User: The target is a GlcG-related protein from Pseudomonadota, annotated under adenosylcobalamin biosynthesis, or possibly one domain of it: MLKQSLKSLLVASGLVVAMAPVANAQSLTVDVPRLTLEVNNKIAMETIKACEAKGIPVSVTVVDRNGIIMVQMRDSMAPPVSLPISQKKAYTAVMFNANGSQLVSQAAGALPTLGEGLAFMAGSVTISAGGRLFGAVGVSGAPGGDIDEECAVAGVEAVQMDLEMM

The starting design is a 70-residue minibinder: SFDAALAFLRESAERDQASEDADEENDAYLFVFEKELPDGRILYVHVELYRTGGDDEFVVRVSSTIPANQ

Here is the predicted structure of the unmutated complex.
């Protein structure tokens, strides 16, 4: 009787073992993966190539997750002022985690007053994979921010499959 | 003056449907005008405006390109 009841109880309760996850045990630190210089450089180069295929010389800036410049490139015929403009577009895209075209409506609101280094205009694309934001690419020099942004999309797409397979 | 140059370029861009990329913090602007040539190719005219000092110390630089792939 006692042995049979104890065995029956253990079988029924054995399915409950280790059901409690270690919830709320949070690390005091986080890991922040960063894309290599090689990947950021490829994004920048493929972005310029996409605009060159349209016959348009541009400047490109790629920033990391913190908005810090990883790569800057100016096509030989791109106007010099396009380079710092491309940086501001990239910075804004990564800070707000949105492509520049999604931010254009904010140009008239309060967001431009938040500080220096912001540009609320089309022409930038976030670099994201696996639900993680790695940075952004900004472009200036095309005859429209939508065209700048198309080049940036092409540059990011050139590495997107590799990023998703990490 | 710089402000007069900027107002002129903005009026020209609105009239001609040109694009403007602006770095207002540094008073640096890029306008891109399109012009169709008689053979159907598009000429892009880049107009840079940026301040180098006081109100009468600025640069207007004009350059143009014809896309090779048209």
């Amino acid at each position: 009787m006692l042995k049979q009841s104890l065995k029956s109880l253990l079988v029924a309760s054995g399915l409950v073992v280790a059901m409690a996850p270690v919830a709320n045990a949070q690390s005091l630190t986080v890991d922040v993966p960063r894309l290599t210089l090689e990947v950021n450089n490829k994004i920048a180069m493929e972005t310029i190539k996409a605009c060159e295929a349209k016959g348009i010389p541009v400047s490109v800036t790629v920033v990391d997750r913190n908005g810090i410049i990883m790569v800057q490139m100016r096509d030989s015929m791109a106007p010099p002022v396009s380079l710092p403009i491309s940086q501001k577009k990239a910075y804004t895209a990564v800070m707000f985690n949105a492509n520049g075209s999604q931010l254009v409506s904010q140009a008239a609101g309060a967001l431009p007053t938040l500080g220096e280094g912001l540009a609320f205009m089309a022409g930038s694309v976030t670099i994201s994979a696996g639900g993680r934001l790695f940075g952004a690419v900004g472009v200036s020099g095309a005859p429209g921010g939508d065209i700048d942004e198309e080049c940036a999309v092409a540059g990011v797409e050139a590495v997107q499959m590799d990023l998703e397979m990490m | 003056s710089f402000d007069a140059a900027l107002a002129f370029l903005r009026e020209s861009a609105e009239r001609d449907q040109a694009s403007e990329d602006a770095d207002e913090e540094n008073d640096a602007y890029l306008f891109v005008f399109e012009k169709e040539l008689p053979d159907g190719r598009i000429l892009y005219v880049h107009v840079e405006l940026y301040r180098t000092g006081g109100d009468d110390e600025f640069v207007v630089r004009v350059s143009s390109t014809i896309p090779a792939n048209q």

How does it sit on the target?

Advisor: All structures and binding outcomes here are computed, not measured. The binder lays its strands against the target. On the first strand, Asp21 forms a salt bridge with target Lys89, while Asp23 and nearby loop residue Glu25 pair with target Lys88. The second and third strands cover target Pro79, Val81, Ala142 and Pro143. The fourth strand and the tail after it reach target Met77 and the stretch from Glu52 to Gly55.

User: What does A22S do to affinity?

Advisor: It leaves predicted affinity about where it is. Binder Ala22, on the first strand, only grazes target Met121. Serine grazes Ile85 too, but its hydroxyl gains no hydrogen bond to the target. The starting design remains the parent sequence, the best so far and the base for the next variant.

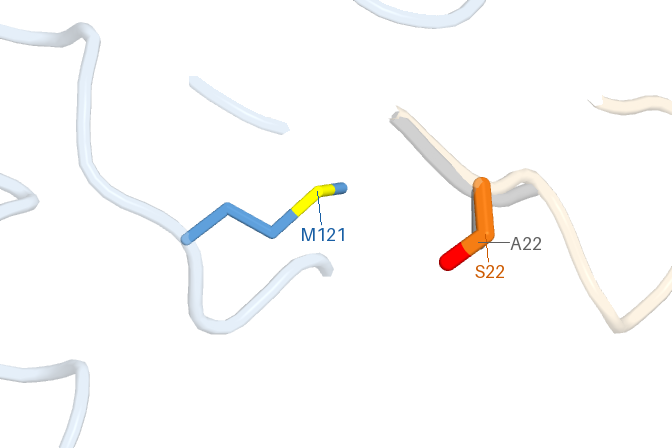
A22S near target Met121, with the old side chain gray, the new one orange and target residues blue. The close-ups each come from a single predicted structure, whose polar contacts are dashed; the text follows the consensus of the predictions, so the two can differ.

User: Does the P67D variant gain or lose affinity?

Advisor: Neither; predicted affinity is conserved. Proline and aspartate both rest against target Gly55 from the binder's tail, so this contact seems not to need the ring. Pro67 stays.

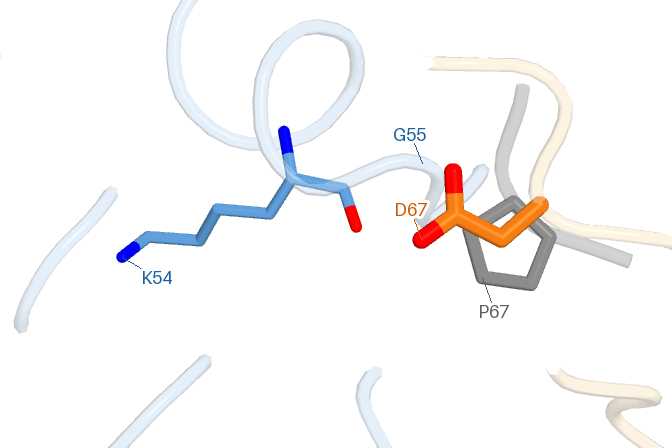
P67D beside target Lys54 and Gly55.

User: D23A: good idea or bad idea for binding?

Advisor: Bad idea; predicted binding drops. Binder Asp23 lies against target Lys88 and pairs with its charge. Alanine touches target Ile85 instead, probably a poor trade for a salt bridge. Asp23 is kept.

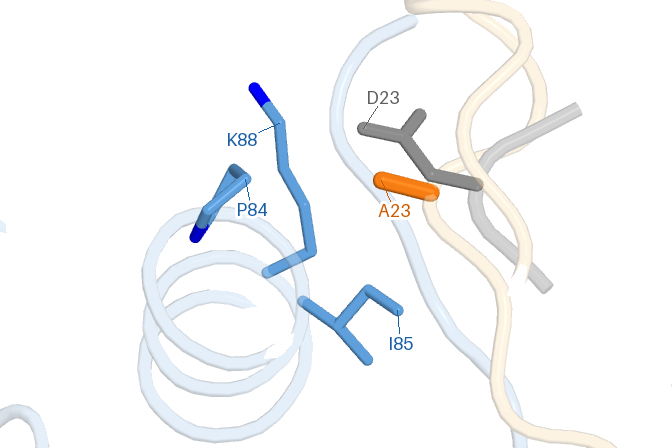
D23A with target Pro84, Ile85 and Lys88.

User: What does R10K/E34R do?

Advisor: It makes little predicted difference. Binder position 10, in the helix, has no lasting target contact with either residue. On the second strand, Glu34 touches target Pro143 and arginine does not, which suggests a dispensable contact. Neither edit is adopted.

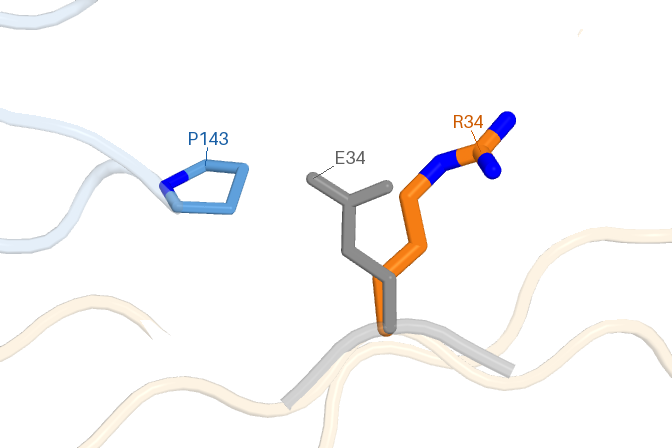
E34R near target Pro143.

User: Explain whether H46F gains or loses affinity.

Advisor: It gains predicted affinity. Binder His46, on the third strand, lies on target Pro79 and hydrogen-bonds to the backbone of Gly141. Phenylalanine gives up that bond but reaches both Pro57 and Pro79, and binder Leu30 picks up target Ser82. A nonpolar aromatic face likely suits these proline rings better. H46F enters the parent sequence.

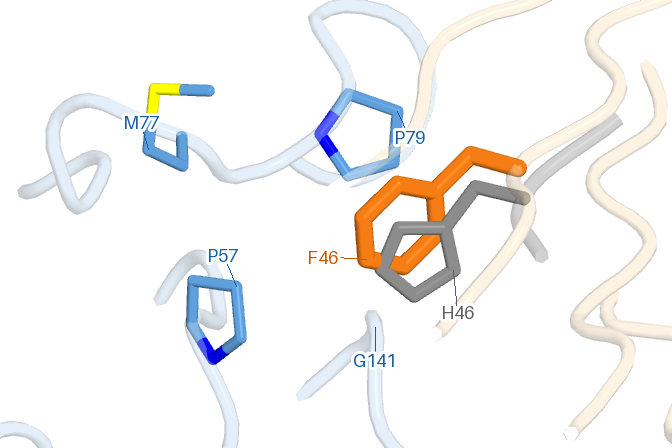
H46F among target Pro57, Met77, Pro79 and Gly141.

User: Is R10K alone a good idea?

Advisor: Neither good nor bad; modelled binding holds steady. The swap keeps a positive charge at a helix position that does not engage the target. Arg10 stays.

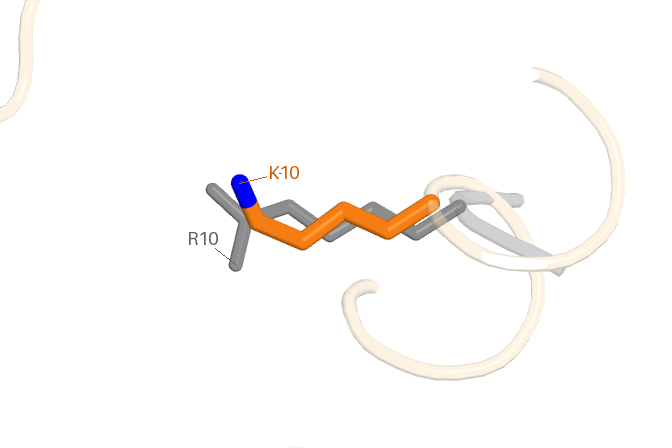
R10K, with no target residue close enough to draw.

User: What happens to affinity with E48V/R61H?

Advisor: Predicted affinity falls sharply, and the binder has no reliable placement. In the parent sequence, third-strand Glu48 lies across target Pro79 and Val81 and hydrogen-bonds to the Val81 backbone, while fourth-strand Arg61 touches target Pro80. Valine's side chain cannot make that bond, but either edit could contribute. Both are discarded.

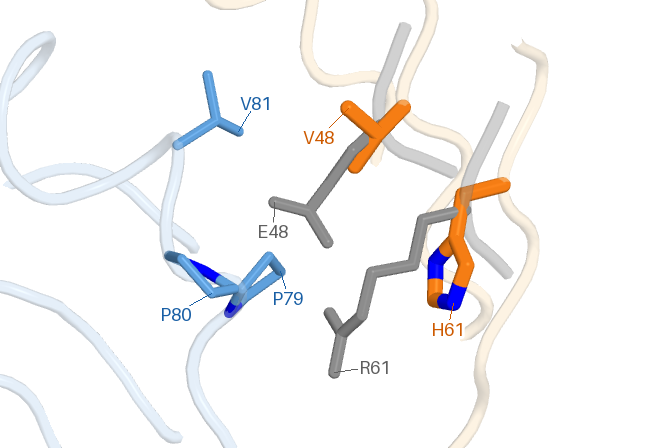
E48V/R61H by target Pro79, Pro80 and Val81.

User: Does E48V/P67Y gain or lose?

Advisor: It loses heavily in the prediction, again without a dependable pose. Tyrosine puts a bulky ring where binder Pro67 meets target Gly55. Since both variants share E48V, and position 67 tolerates aspartate, losing Glu48 is the likelier cause, though neither variant isolates it. The parent sequence stands.

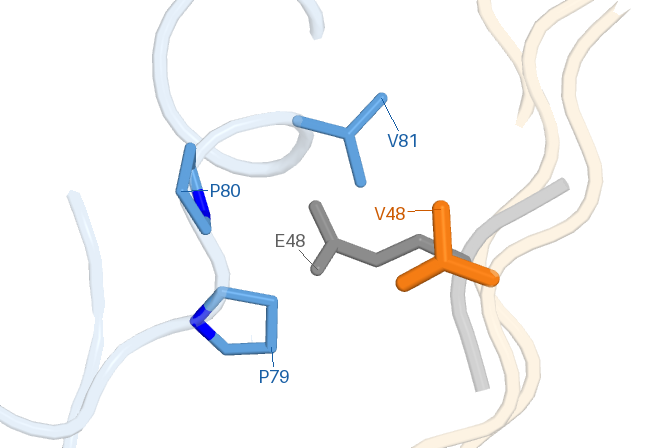
E48V against target Pro79, Pro80 and Val81.

User: A28L: good or bad for binding?

Advisor: Good; predicted affinity rises. Binder Ala28, on the second strand, only brushes target Val81 and Ile85. Leucine is long enough to settle against target Pro84, plausibly burying more nonpolar surface. A28L is carried forward.

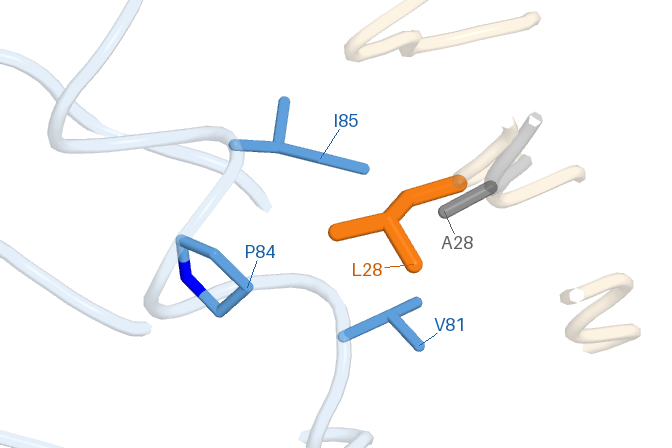
A28L near target Val81, Pro84 and Ile85.

User: What does L30W do to affinity?

Advisor: It greatly reduces predicted affinity, and no convincing pose emerges. Binder Leu30, further along the second strand, fits against target Pro79 and Val81. Tryptophan is also hydrophobic, but its double ring is probably too large for the space. Leu30 stays.

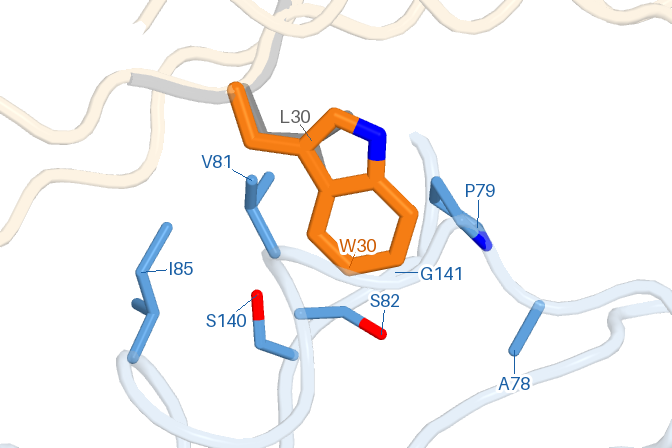
L30W laid onto the earlier design's pose, among target Pro79, Val81, Ser82, Ile85 and Ser140.

User: Does V47I gain or lose against the parent sequence?

Advisor: Neither, by the prediction. Strand side chains alternate faces, so binder position 47 likely points away from the surface that Phe46 and Glu48 engage. Neither valine nor isoleucine holds a target contact, and Val47 remains.

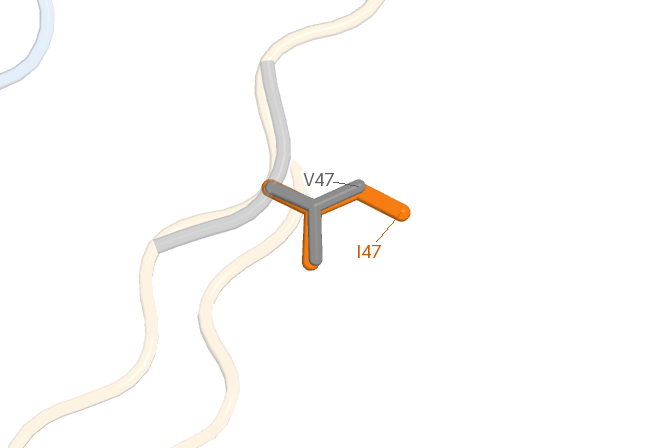
V47I, with no target residue near enough to show.

User: Is N26A/R61F a good idea?

Advisor: No; predicted binding drops. Binder Asn26, in a loop, loses its faint touch on target Lys88, and phenylalanine does not keep Arg61's contact with target Pro80. The latter looks the larger loss, but the effects cannot be separated. Neither edit is kept.

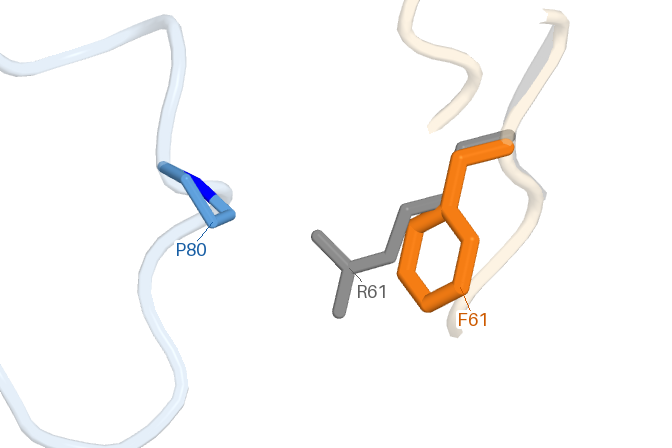
R61F beside target Pro80.

User: What about the effect of D23S/R61Q?

Advisor: It lowers predicted affinity a great deal. Binder Ser23 still touches target Lys88 but cannot form the salt bridge, and Gln61 lets go of target Pro80. Binder Asp21 also loses target Met121, and Tyr44 loses target Ile56, although Glu25 moves clear of the like-charged target Glu116. The salt bridge may matter, as D23A suggests, but both edits could share the cost. Both are dropped.

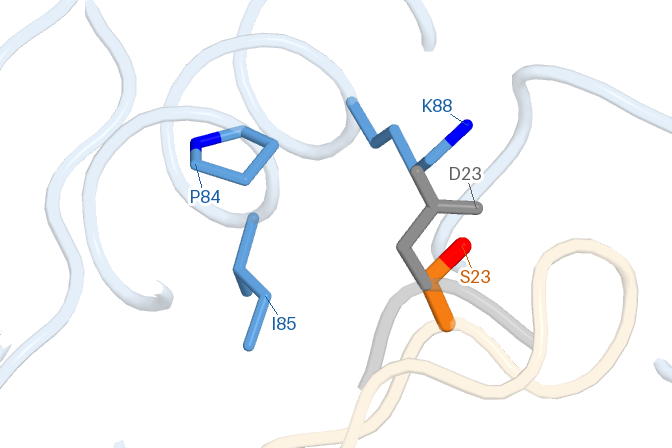
D23S with target Pro84, Ile85 and Lys88.

User: Explain whether E48D gains or loses affinity.

Advisor: It loses predicted affinity. Aspartate keeps the charge and still touches target Val81, but loses Pro79 and the hydrogen bond to the Val81 backbone. It is one carbon shorter, so reach appears to matter, which also fits the valine variants. Glu48 stays.

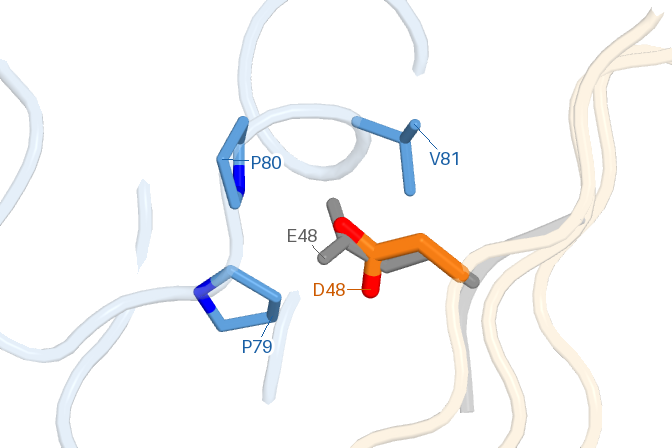
E48D near target Pro79, Pro80 and Val81.

User: L43R/Y44L: good idea or bad?

Advisor: Good idea; computed affinity rises. Both are on the binder's third strand. Position 43 has no stable target contact before or after, and Leu44 meets target Ile56 and Pro143 just as tyrosine does. The contacts do not explain the gain, and neither edit can take sole credit. Both join the parent sequence.

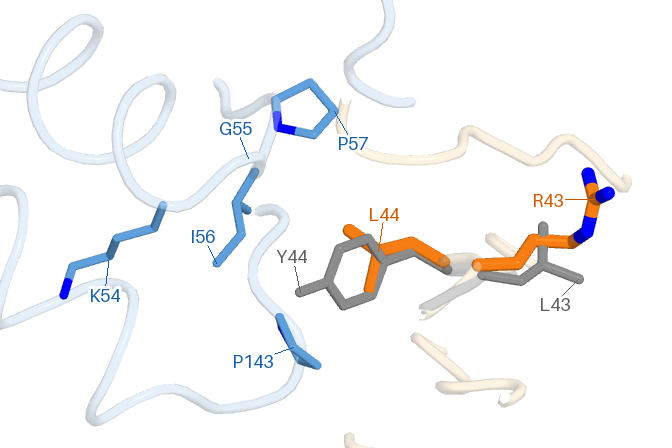
L43R/Y44L near target Ile56, Pro57 and Pro143.

User: What does E25D do to affinity?

Advisor: Predicted affinity is essentially unchanged. The shorter acid keeps the salt bridge to target Lys88 and also rests against Gly117. The binder's loop may be flexible enough to accommodate either length. Glu25 is retained.

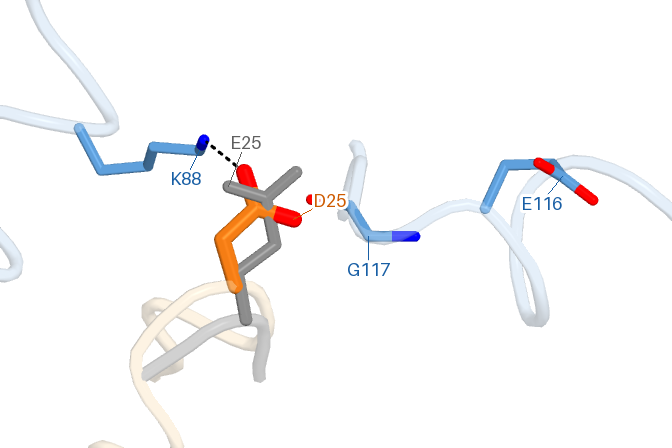
E25D with target Lys88, Glu116 and Gly117.

User: Does Y50F/T65L gain or lose?

Advisor: It gains in the prediction. Binder position 50, on the third strand, still lies on target Val81, and position 65, on the fourth, still meets target Pro57. Each edit removes a hydroxyl next to a nonpolar partner, which may make burial easier. The contacts themselves show no gain: binder Leu30 actually loses target Val81, and Leu44 loses target Ile56. The edits are carried forward together, their separate effects unknown.

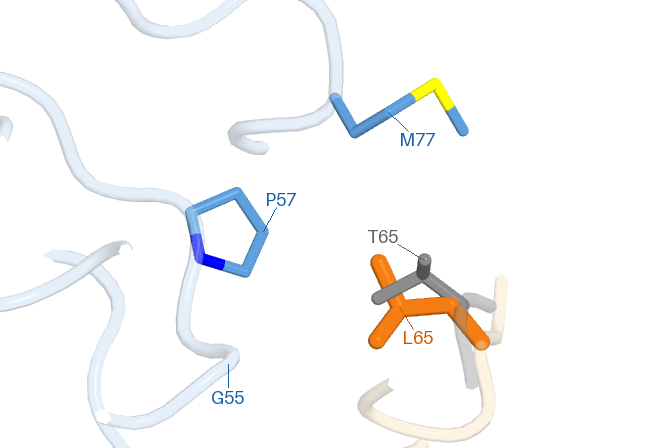
T65L near target Gly55, Pro57 and Met77.

User: D21L: good or bad for binding?

Advisor: Bad; predicted binding plunges, leaving no trustworthy pose. Binder Asp21 nestles against target Ile85, Lys89 and Met121, with a salt bridge to Lys89 and a hydrogen bond to Ser140. Leucine can make neither polar link, and that apparently outweighs any relief from repulsion by nearby target Asp148. Asp21 stays.

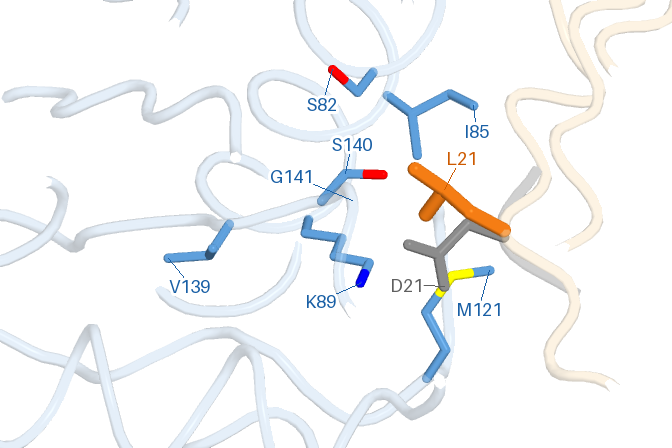
D21L laid onto the earlier design's pose, among target Ile85, Lys89, Met121 and Ser140.

User: What does L44D do to affinity?

Advisor: It reduces predicted affinity steeply. Binder Leu44 sits against target Pro143, which aspartate hardly reaches. Binder Leu65 picks up target Met77, but in the tail Pro67 loses target Gly55 and Asn69 loses its hydrogen bond to the target Ala53 backbone. A short, charged side chain probably suits this nonpolar spot much less than leucine or tyrosine. Leu44 is kept.

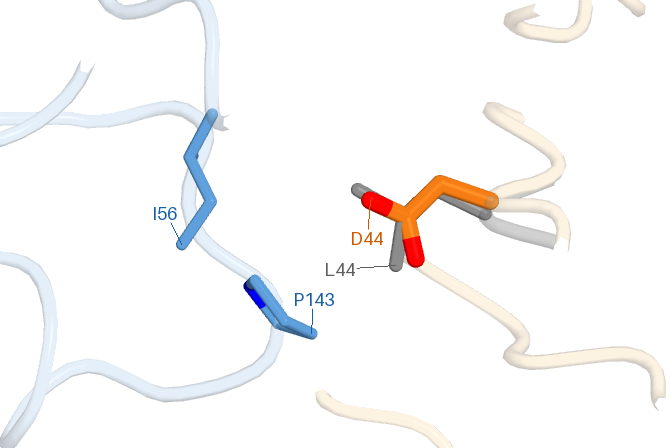
L44D beside target Ile56 and Pro143.

User: Which design is best overall?

Advisor: The one carrying A28L/L43R/Y44L/H46F/Y50F/T65L, which has a confidently modelled interface and is predicted to bind far better than the start: SFDAALAFLRESAERDQASEDADEENDLYLFVFEKELPDGRIRLVFVELFRTGGDDEFVVRVSSLIPANQ

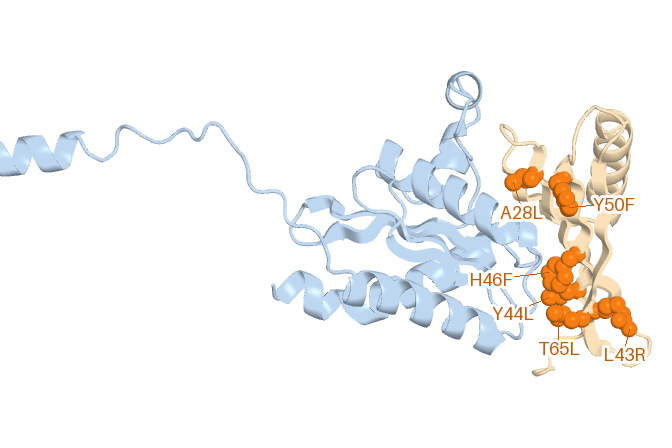
The final complex, with the target pale blue, the binder pale orange and side chains that differ from the start as orange spheres.

User: So what does this target want from a binder?

Advisor: The predictions favor precise polar anchors alongside nonpolar cover for a proline-rich surface. Binder Asp21 pairs with target Lys89 and Ser140, while Asp23 and either acid at position 25 face target Lys88. Binder position 48 favors glutamate, long enough to hydrogen-bond to the target Val81 backbone.

For the cover, they favor binder Phe46 on target Pro57 and Pro79, Leu28 on Pro84, Leu30 on Pro79 and a nonpolar side chain at 44 on Pro143. Phe50 on target Val81 and Leu65 on target Pro57 are supported only as a pair, as are Arg43 and Leu44. Binder Arg61, on target Pro80, seems worth keeping, though it is never changed alone.

They disfavor removing the charge at binder position 21 or 23, shortening 48, crowding 30 with tryptophan or putting aspartate at 44. Positions 10, 22, 34 and 47 tolerate the swaps tried, and 67 accepts aspartate, all without a predicted gain.